Mutating a nanobody against a DUF3795 domain-containing protein

The target is a DUF3795 domain-containing protein from Eubacteriales.

Target sequence: MEPVMIAPCGMNCELCVSRQREKKKCPGCRGGDGHKPAGCVNCVIRNCARLPGSGFCYDCGQYCARIKSLDKRYRTSYGMSMLDNLEDLRTLGMEAFLRREEKRWTCPHCGAMLCVHRDKCPSCGVKWR

Starting nanobody, numbered sequentially along the chain: QVQLQESGGGLVQPGGSLRLSCTASESLSGIYSMGWYRQISGKERELVARIYLFRDFEDYSDSVKGRFTITRDNTKNTVYLQMNSLKRGDTAVYYCNARFSDSEDGRKIWGQGTQVTVSS

A model of the two together, with the target as the first chain:
Amino acid sequence: MEPVMIAPCGMNCELCVSRQREKKKCPGCRGGDGHKPAGCVNCVIRNCARLPGSGFCYDCGQYCARIKSLDKRYRTSYGMSMLDNLEDLRTLGMEAFLRREEKRWTCPHCGAMLCVHRDKCPSCGVKWR
Amino acid sequence: QVQLQESGGGLVQPGGSLRLSCTASESLSGIYSMGWYRQISGKERELVARIYLFRDFEDYSDSVKGRFTITRDNTKNTVYLQMNSLKRGDTAVYYCNARFSDSEDGRKIWGQGTQVTVSS
């Protein structure tokens, strides 16, 4: 997993269905807008003026309603917490955080990378959530 | 309001074992994750182990990996931390933590803390 694939909001874009598809893979939130979903191109968190290009929402000093709303949606629908990712990243640093992410998102049955938007492993089909 | 009750701390010799328990006052089904943090004197509170209740996955800090095991018992609304091969550096106040699935701001709830002392 690459550091650039961790969005300002704490999303791990390596786990996104748009990143994992066979063609026209999303370059991640920090990449160019080509092949990026329209909602990500226009994302108010990604485009936040308070967070120039290399920052994370934990740099803002206090989590705003926008990041809290995204966190709730991803936590309840997909089993990924943006706020947990942000705090883990802040306290561990990027290298240790990515090592944990690789373990966290590996299918326990076949070892393939999971997709956060799918309740089943993309490779073996075992339900993981 | 959900509350967390911790137990199992105490004094133990190096190489010894302890088992911490954390019981939620209601069903675990409304909880996204439960885990243990510790505060070593003079340091910031750090994650020790966390279990995601929506899947079978456990996080461990590198300093406890292979020695500590987090488990759950949904019928007792309880999460356990089995601590083996304890070292003097594991001396800390251990806090149970829960994060709710439906919290608007993702609030964490903390237990009272339990002292673990590893000393000969």
């Amino acid at each position: 997993m690459e550091p650039v694939m961790i969005a300002p909001c704490g999303m791990n874009c390596e786990l996104c269905v748009s990143r994992q598809r066979e063609k026209k893979k999303c370059p991640g939130c920090r990449g160019g807008d080509g092949h990026k979903p329209a909602g990500c191109v226009n994302c108010v968190i990604r485009n936040c003026a308070r967070l120039p290009g290399s920052g994370f929402c934990y740099d803002c000093g206090q989590y705003c309603a926008r990041i809290k709303s995204l966190d709730k949606r991803y936590r309840t629908s997909y089993g990924m917490s943006m706020l947990d990712n942000l705090e883990d990243l802040r306290t561990l640093g990027m290298e240790a955080f990515l090592r944990r992410e690789e373990k966290r998102w590996t299918c326990p049955h076949c070892g393939a990378m999971l997709c956060v938007h799918r309740d089943k492993c993309p490779s073996c089909g075992v339900k993981w959530r | 309001q959900v509350q967390l009750q911790e137990s199992g701390g105490g004094l133990v010799q190096p190489g010894g074992s302890l088992r911490l328990s954390c019981t939620a006052s209601e069903s675990l089904s409304g909880i996204y994750s439960m885990g243990w943090y510790r505060q070593i004197s003079g340091k910031e509170r750090e994650l020790v182990a966390r279990i995601y209740l929506f899947r079978d996955f456990e996080d461990y800090s590198d300093s406890v990996k292979g020695r500590f095991t987090i488990t759950r018992d949904n019928t007792k609304n309880t999460v356990y931390l089995q601590m083996n091969s304890l070292k003097r550096g594991d001396t800390a106040v251990y806090y149970c933590n829960a994060r709710f699935s439906d919290s608007e701001d993702g609030r964490k709830i903390w237990g009272q803390g339990t002292q673990v002392t590893v000393s000969s």

All structures and binding effects here come from computation, not measurement.

The first candidate is Arg55Asp, and from what the model says, it likely diminishes binding greatly. In the nanobody's CDR2, Arg55 hydrogen-bonds to the backbone of target Arg104 and rests against target Trp128. The variant cannot be placed reliably, perhaps because aspartate is too short to serve both partners.

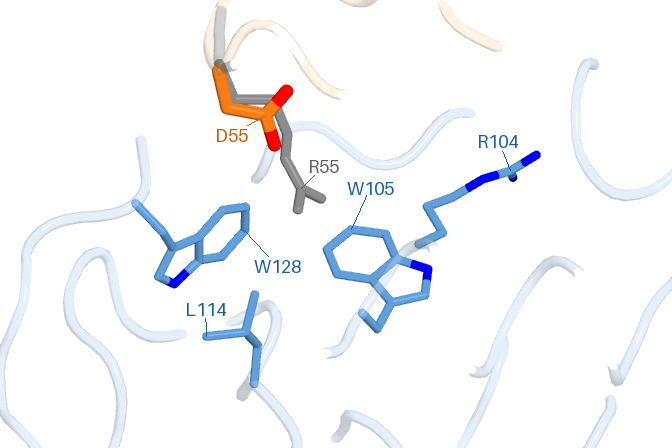
Arg55Asp overlaid on the earlier pose near target Arg104 and Trp128, with the old side chain gray, the new one orange and target residues blue. Each close-up shows one of several predicted models, with close polar atoms joined by dashes; the text follows the consensus of the predictions, so the two can differ.

Next come Phe54Met and Asp102Asn, together predicted to be very harmful to binding. Phe54 lies against target Gly79 and Arg129, while Asp102, in CDR3, only grazes target Lys72 and Arg75. No dependable complex emerges. Altered packing or the loss of an acid near two basic residues could be responsible.

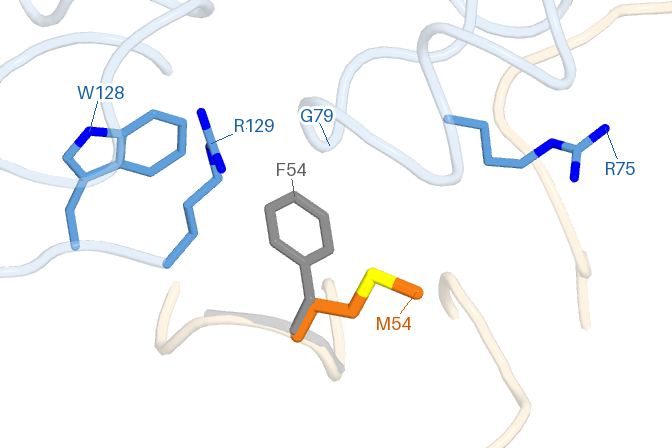
Phe54Met overlaid on the earlier pose near target Gly79 and Arg129.

The predicted consequence of Phe100Ser is roughly preserved binding. This CDR3 position hydrogen-bonds to target Arg75 through its backbone, which serine does equally well, so the ring seems dispensable. The starting design remains the current lead.

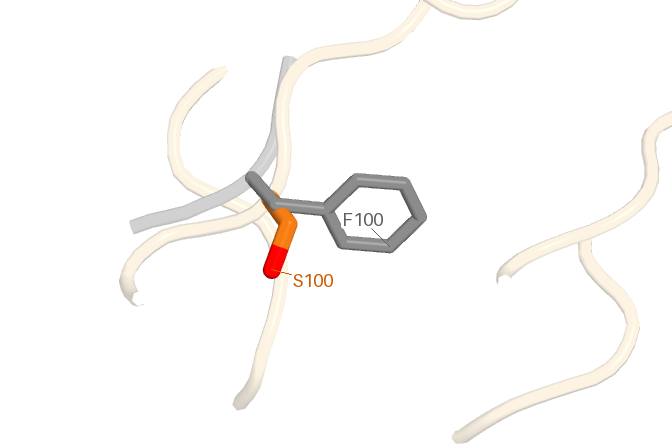
Phe100Ser, with no target residue close enough to draw.

Given Tyr32Gln, Asp59Tyr and Asp102Tyr, the candidate is expected to bind far less well than the current lead. Tyr32, in CDR1, packs against target Arg75, Gly79 and Ser81 and hydrogen-bonds to the backbone of the latter two. Asp59, in CDR2, forms a salt bridge with target Arg104. With that ring and two acids replaced at once, the pose is uncertain and the cause cannot be isolated.

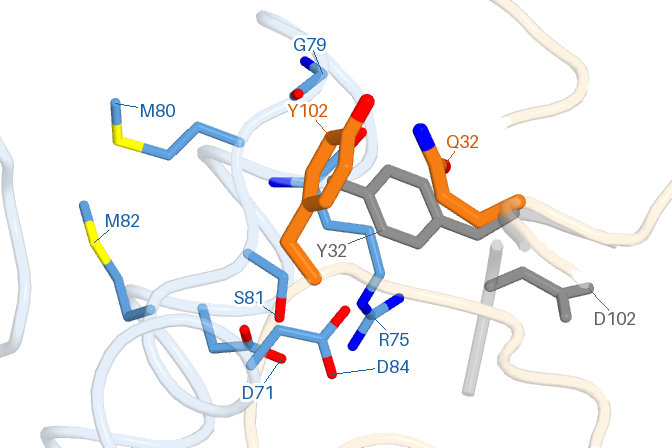
Tyr32Gln and Asp102Tyr overlaid on the earlier pose near target Arg75, Gly79 and Ser81.

Arg99Asp, compared with the current lead, is predicted to reduce affinity sharply. The nanobody's Arg99, in CDR3, forms salt bridges with target Asp71 and Asp84 and a hydrogen bond with target Ser81. The variant has no reliable pose, plausibly because reversing the charge turns two attractions into repulsions.

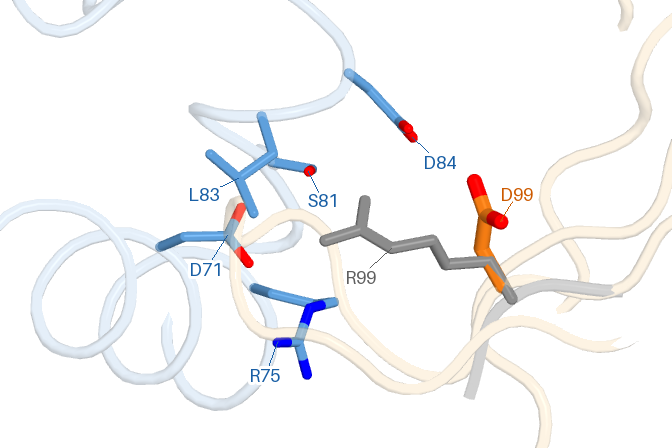
Arg99Asp overlaid on the earlier pose near target Asp71, Ser81 and Asp84.

There is reason to expect that Tyr52Val, Ser101Asn and Asp102Leu together make binding much weaker. Tyr52, in CDR2, both packs against and hydrogen-bonds to target Arg104, and the backbone of Ser101 bonds to target Arg75. Valine lacks tyrosine's reach and polar group, but with three changes and no trustworthy pose, it is only one suspect.

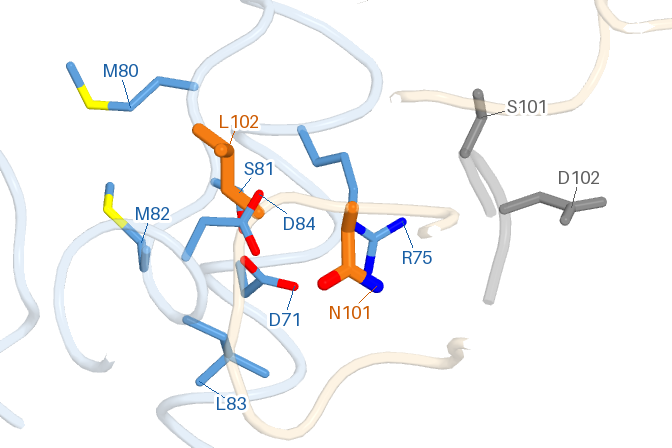
Ser101Asn and Asp102Leu overlaid on the earlier pose near target Asp71, Arg75 and Ser81.

From what the model says, combining Tyr32Leu, Arg55Lys and Asp102Ile likely diminishes binding severely. Leucine cannot make tyrosine's hydrogen bonds to the target loop at Gly79 and Ser81, lysine offers target Arg104 fewer bonding options, and isoleucine removes an acid. No convincing complex is available to separate these effects.

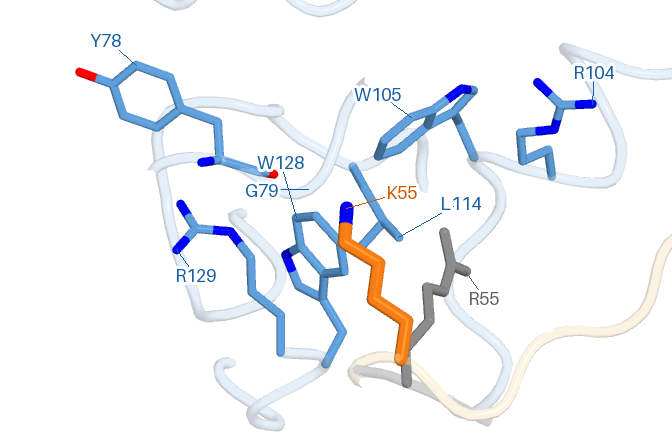
Arg55Lys overlaid on the earlier pose near target Arg104 and Trp128.

For binding, the trio Tyr52Arg, Arg55Gln and Ser101Arg is predicted to be beneficial. Arg52 still packs against target Arg104, trading its hydrogen bond for salt bridges with target Asp84 and Asp88, though it sits near the like charges of target Arg100 and Arg104. Gln55 keeps the old contacts and adds a second hydrogen bond to target Arg104, so this position can evidently work without a positive charge. Arg101 retains the backbone bond to target Arg75. The credit cannot be divided, and all three carry forward into the current lead.

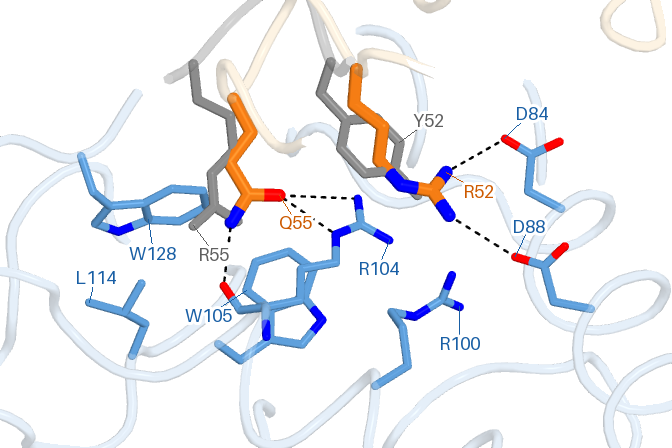
Tyr52Arg and Arg55Gln among target Asp84, Asp88, Arg100, Arg104 and Trp128.

The expected consequence of Arg52Lys, Asp59Tyr and Arg99Leu is greatly weakened binding. Leucine cannot replace Arg99's salt bridges to target Asp71 and Asp84, and tyrosine gives up the one Asp59 now makes with target Arg100. Losing so much charge pairing may explain why no pose is credible, whatever the lysine does.

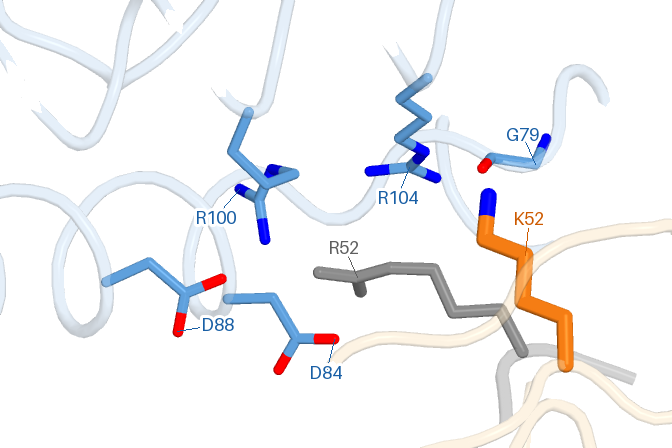
Arg52Lys overlaid on the earlier pose near target Asp84, Asp88 and Arg104.

Given Arg52Lys, Asp102Arg and Gly106Ile, the candidate is expected to fall far short of the current lead in binding. Lysine may span target Asp84 and Asp88 less well than arginine, and Arg102 brings positive charge toward target Lys72 and Arg75. Gly106 only brushes target Arg75, but isoleucine could restrict CDR3's shape. The placement is too uncertain to test these ideas.

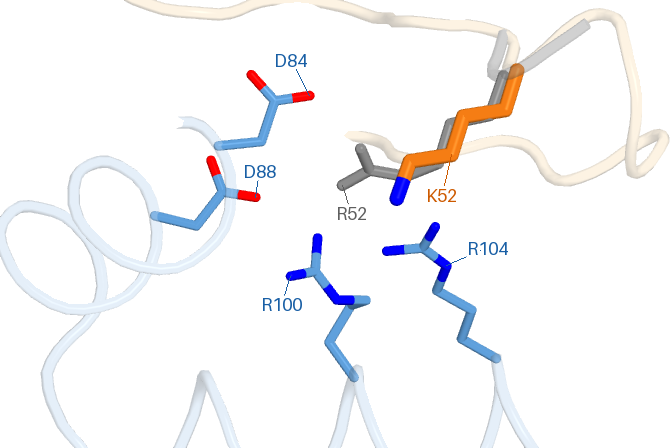
Arg52Lys overlaid on the earlier pose near target Asp84, Asp88, Arg100 and Arg104.

Tyr32Arg, Asp59Trp and Ser103Tyr, compared with the current lead, are predicted to reduce affinity greatly. They put a positive charge where a ring met target Arg75, remove the acid paired with target Arg100, and add bulk where CDR3's backbone bonds to target Arg75. Any of these might account for the lack of a reliable pose.

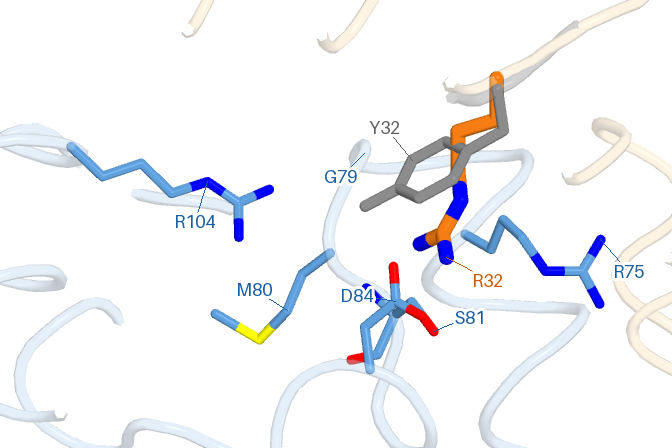
Tyr32Arg overlaid on the earlier pose near target Arg75, Gly79 and Ser81.

There is reason to expect that Tyr32Asp, Arg50Lys and Gly106Thr make binding much weaker. Aspartate offers little of tyrosine's packing surface and would lie near target Asp84. Lysine may not reproduce the salt bridge from Arg50, in CDR2, to target Asp88, and threonine could stiffen CDR3. The pose is again doubtful, so these remain inferences.

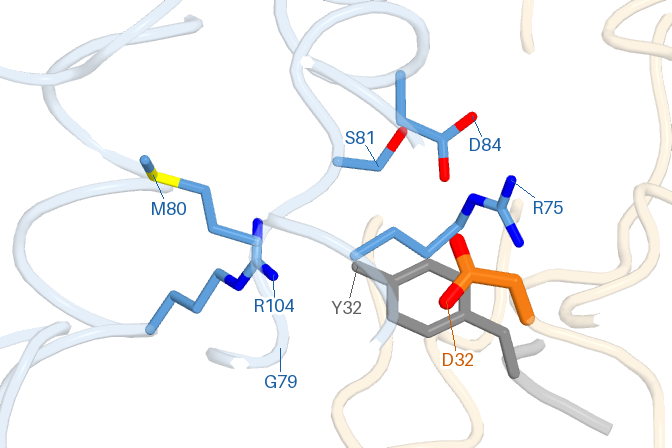
Tyr32Asp near target Arg75, Gly79, Ser81 and Asp84.

From what the model says, Arg52Trp likely enhances binding. The salt bridges to target Asp84 and Asp88 disappear, but tryptophan hydrogen-bonds to the former and packs against both target Arg100 and Arg104. A broad, neutral ring probably suits those arginines better than another positive charge does. This candidate becomes the current lead.

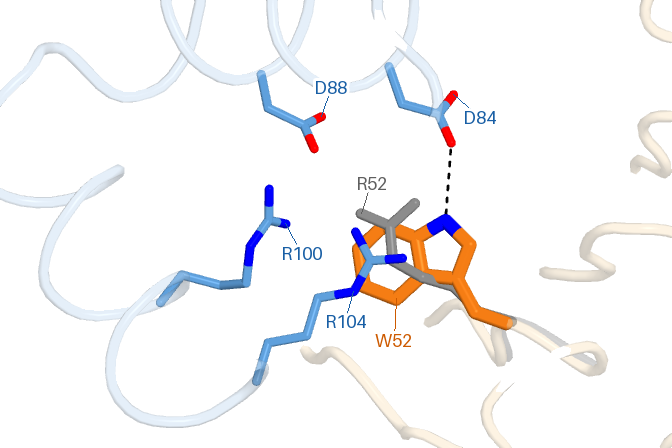
Arg52Trp among target Asp84, Asp88, Arg100 and Arg104.

For binding, the pair Tyr32Trp and Phe54Gly is predicted to be beneficial. Trp32 gives up the hydrogen bonds to the target backbone, but extends its packing to target Met80 and bonds to target Asp84. Gly54 loses the packing against target Tyr78, Gly79 and Arg129, so a ring there is not essential in this combination. The contacts point toward Trp32, though neither mutation is tested alone. Both join the current lead.

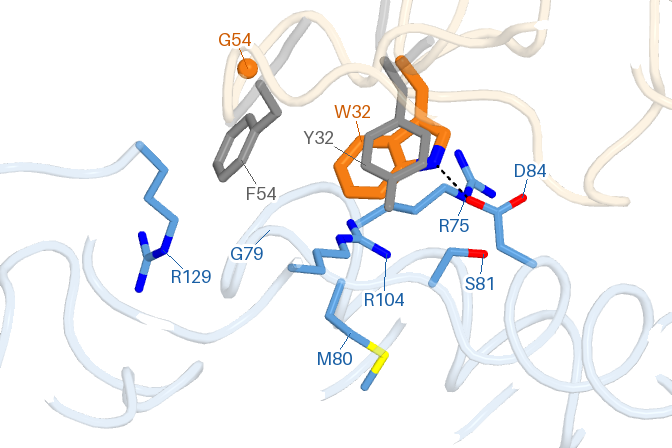
Tyr32Trp and Phe54Gly near target Arg75, Gly79, Met80, Asp84 and Arg129.

The modelled consequence of Asp102Glu is essentially preserved binding. Either acid makes only glancing contact with target Lys72, Arg75 and Thr76, so the extra length seems to add nothing. The current lead keeps Asp102.

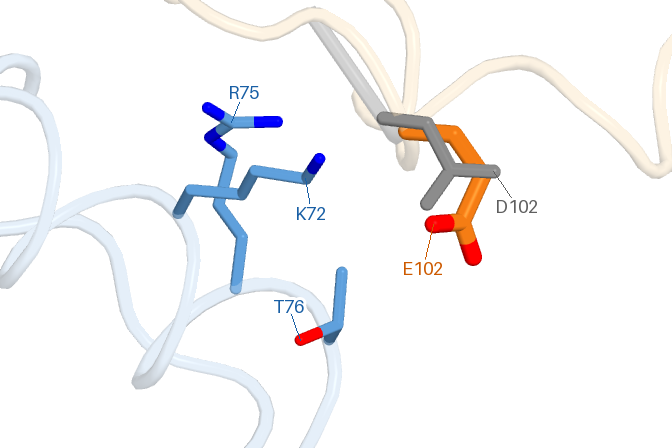
Asp102Glu near target Lys72, Arg75 and Thr76.

Given Trp32Tyr and Trp52Tyr, the candidate is expected to fall short of the current lead in binding. Tyr32 keeps the packing and hydrogen-bonds to target Gly79, Ser81 and Arg104, while Tyr52 bonds to target Arg100 instead of packing against it. Neither bonds to target Asp84, and the nanobody's Arg99 swaps target Asp71 for Glu87. The lost bonds to Asp84 may matter more than the new ones, and the tryptophans stay.

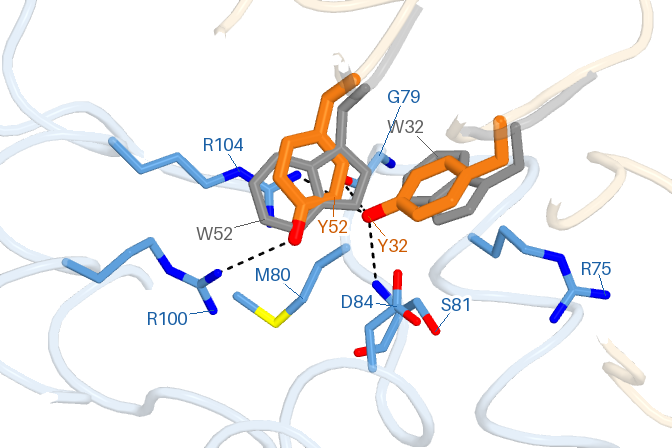
Trp32Tyr and Trp52Tyr near target Gly79, Ser81, Asp84, Arg100 and Arg104.

The best design overall carries Tyr32Trp, Tyr52Trp, Phe54Gly, Arg55Gln and Ser101Arg. It is predicted to bind far better than the start, with a confidently modelled interface.

Final sequence: QVQLQESGGGLVQPGGSLRLSCTASESLSGIWSMGWYRQISGKERELVARIWLGQDFEDYSDSVKGRFTITRDNTKNTVYLQMNSLKRGDTAVYYCNARFRDSEDGRKIWGQGTQVTVSS

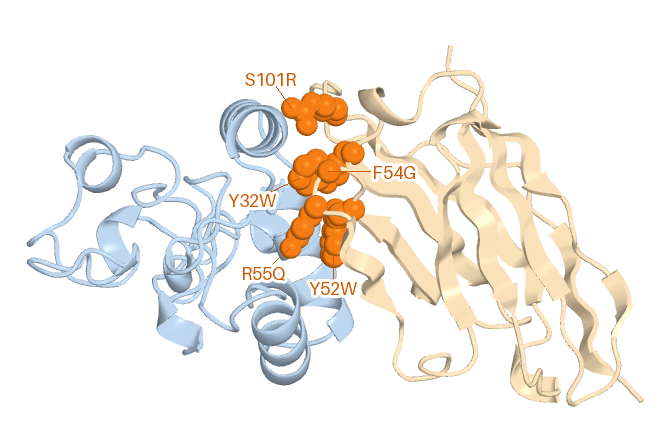
The whole final complex, with the target pale blue, the nanobody pale orange and the side chains that differ from the start as orange spheres.

The predictions favor a binder that meets this target's arginines with large rings while also satisfying its acids. On the nanobody, that means tryptophans at 32 and 52, packed against target Arg75 and against target Arg100 and Arg104 respectively, both hydrogen-bonded to target Asp84. Arg99 pairs with target Asp71 and Asp84, Arg50 with target Asp88, and Asp59 with target Arg100. Glutamine at 55 has the reach to bond to target Arg104 and lie against target Trp128. CDR3 holds target Arg75 through the backbone of positions 100, 101 and 103, with side-chain freedom at 100 at least, and its Glu104 pairs with target Lys72.

The clearest thing to avoid is aspartate at 55 or 99. The predictions also lean against nonaromatic residues at 32, lysine in place of the interface arginines, and losing the acid at 59 or 102, though those changes only ever appear alongside other mutations.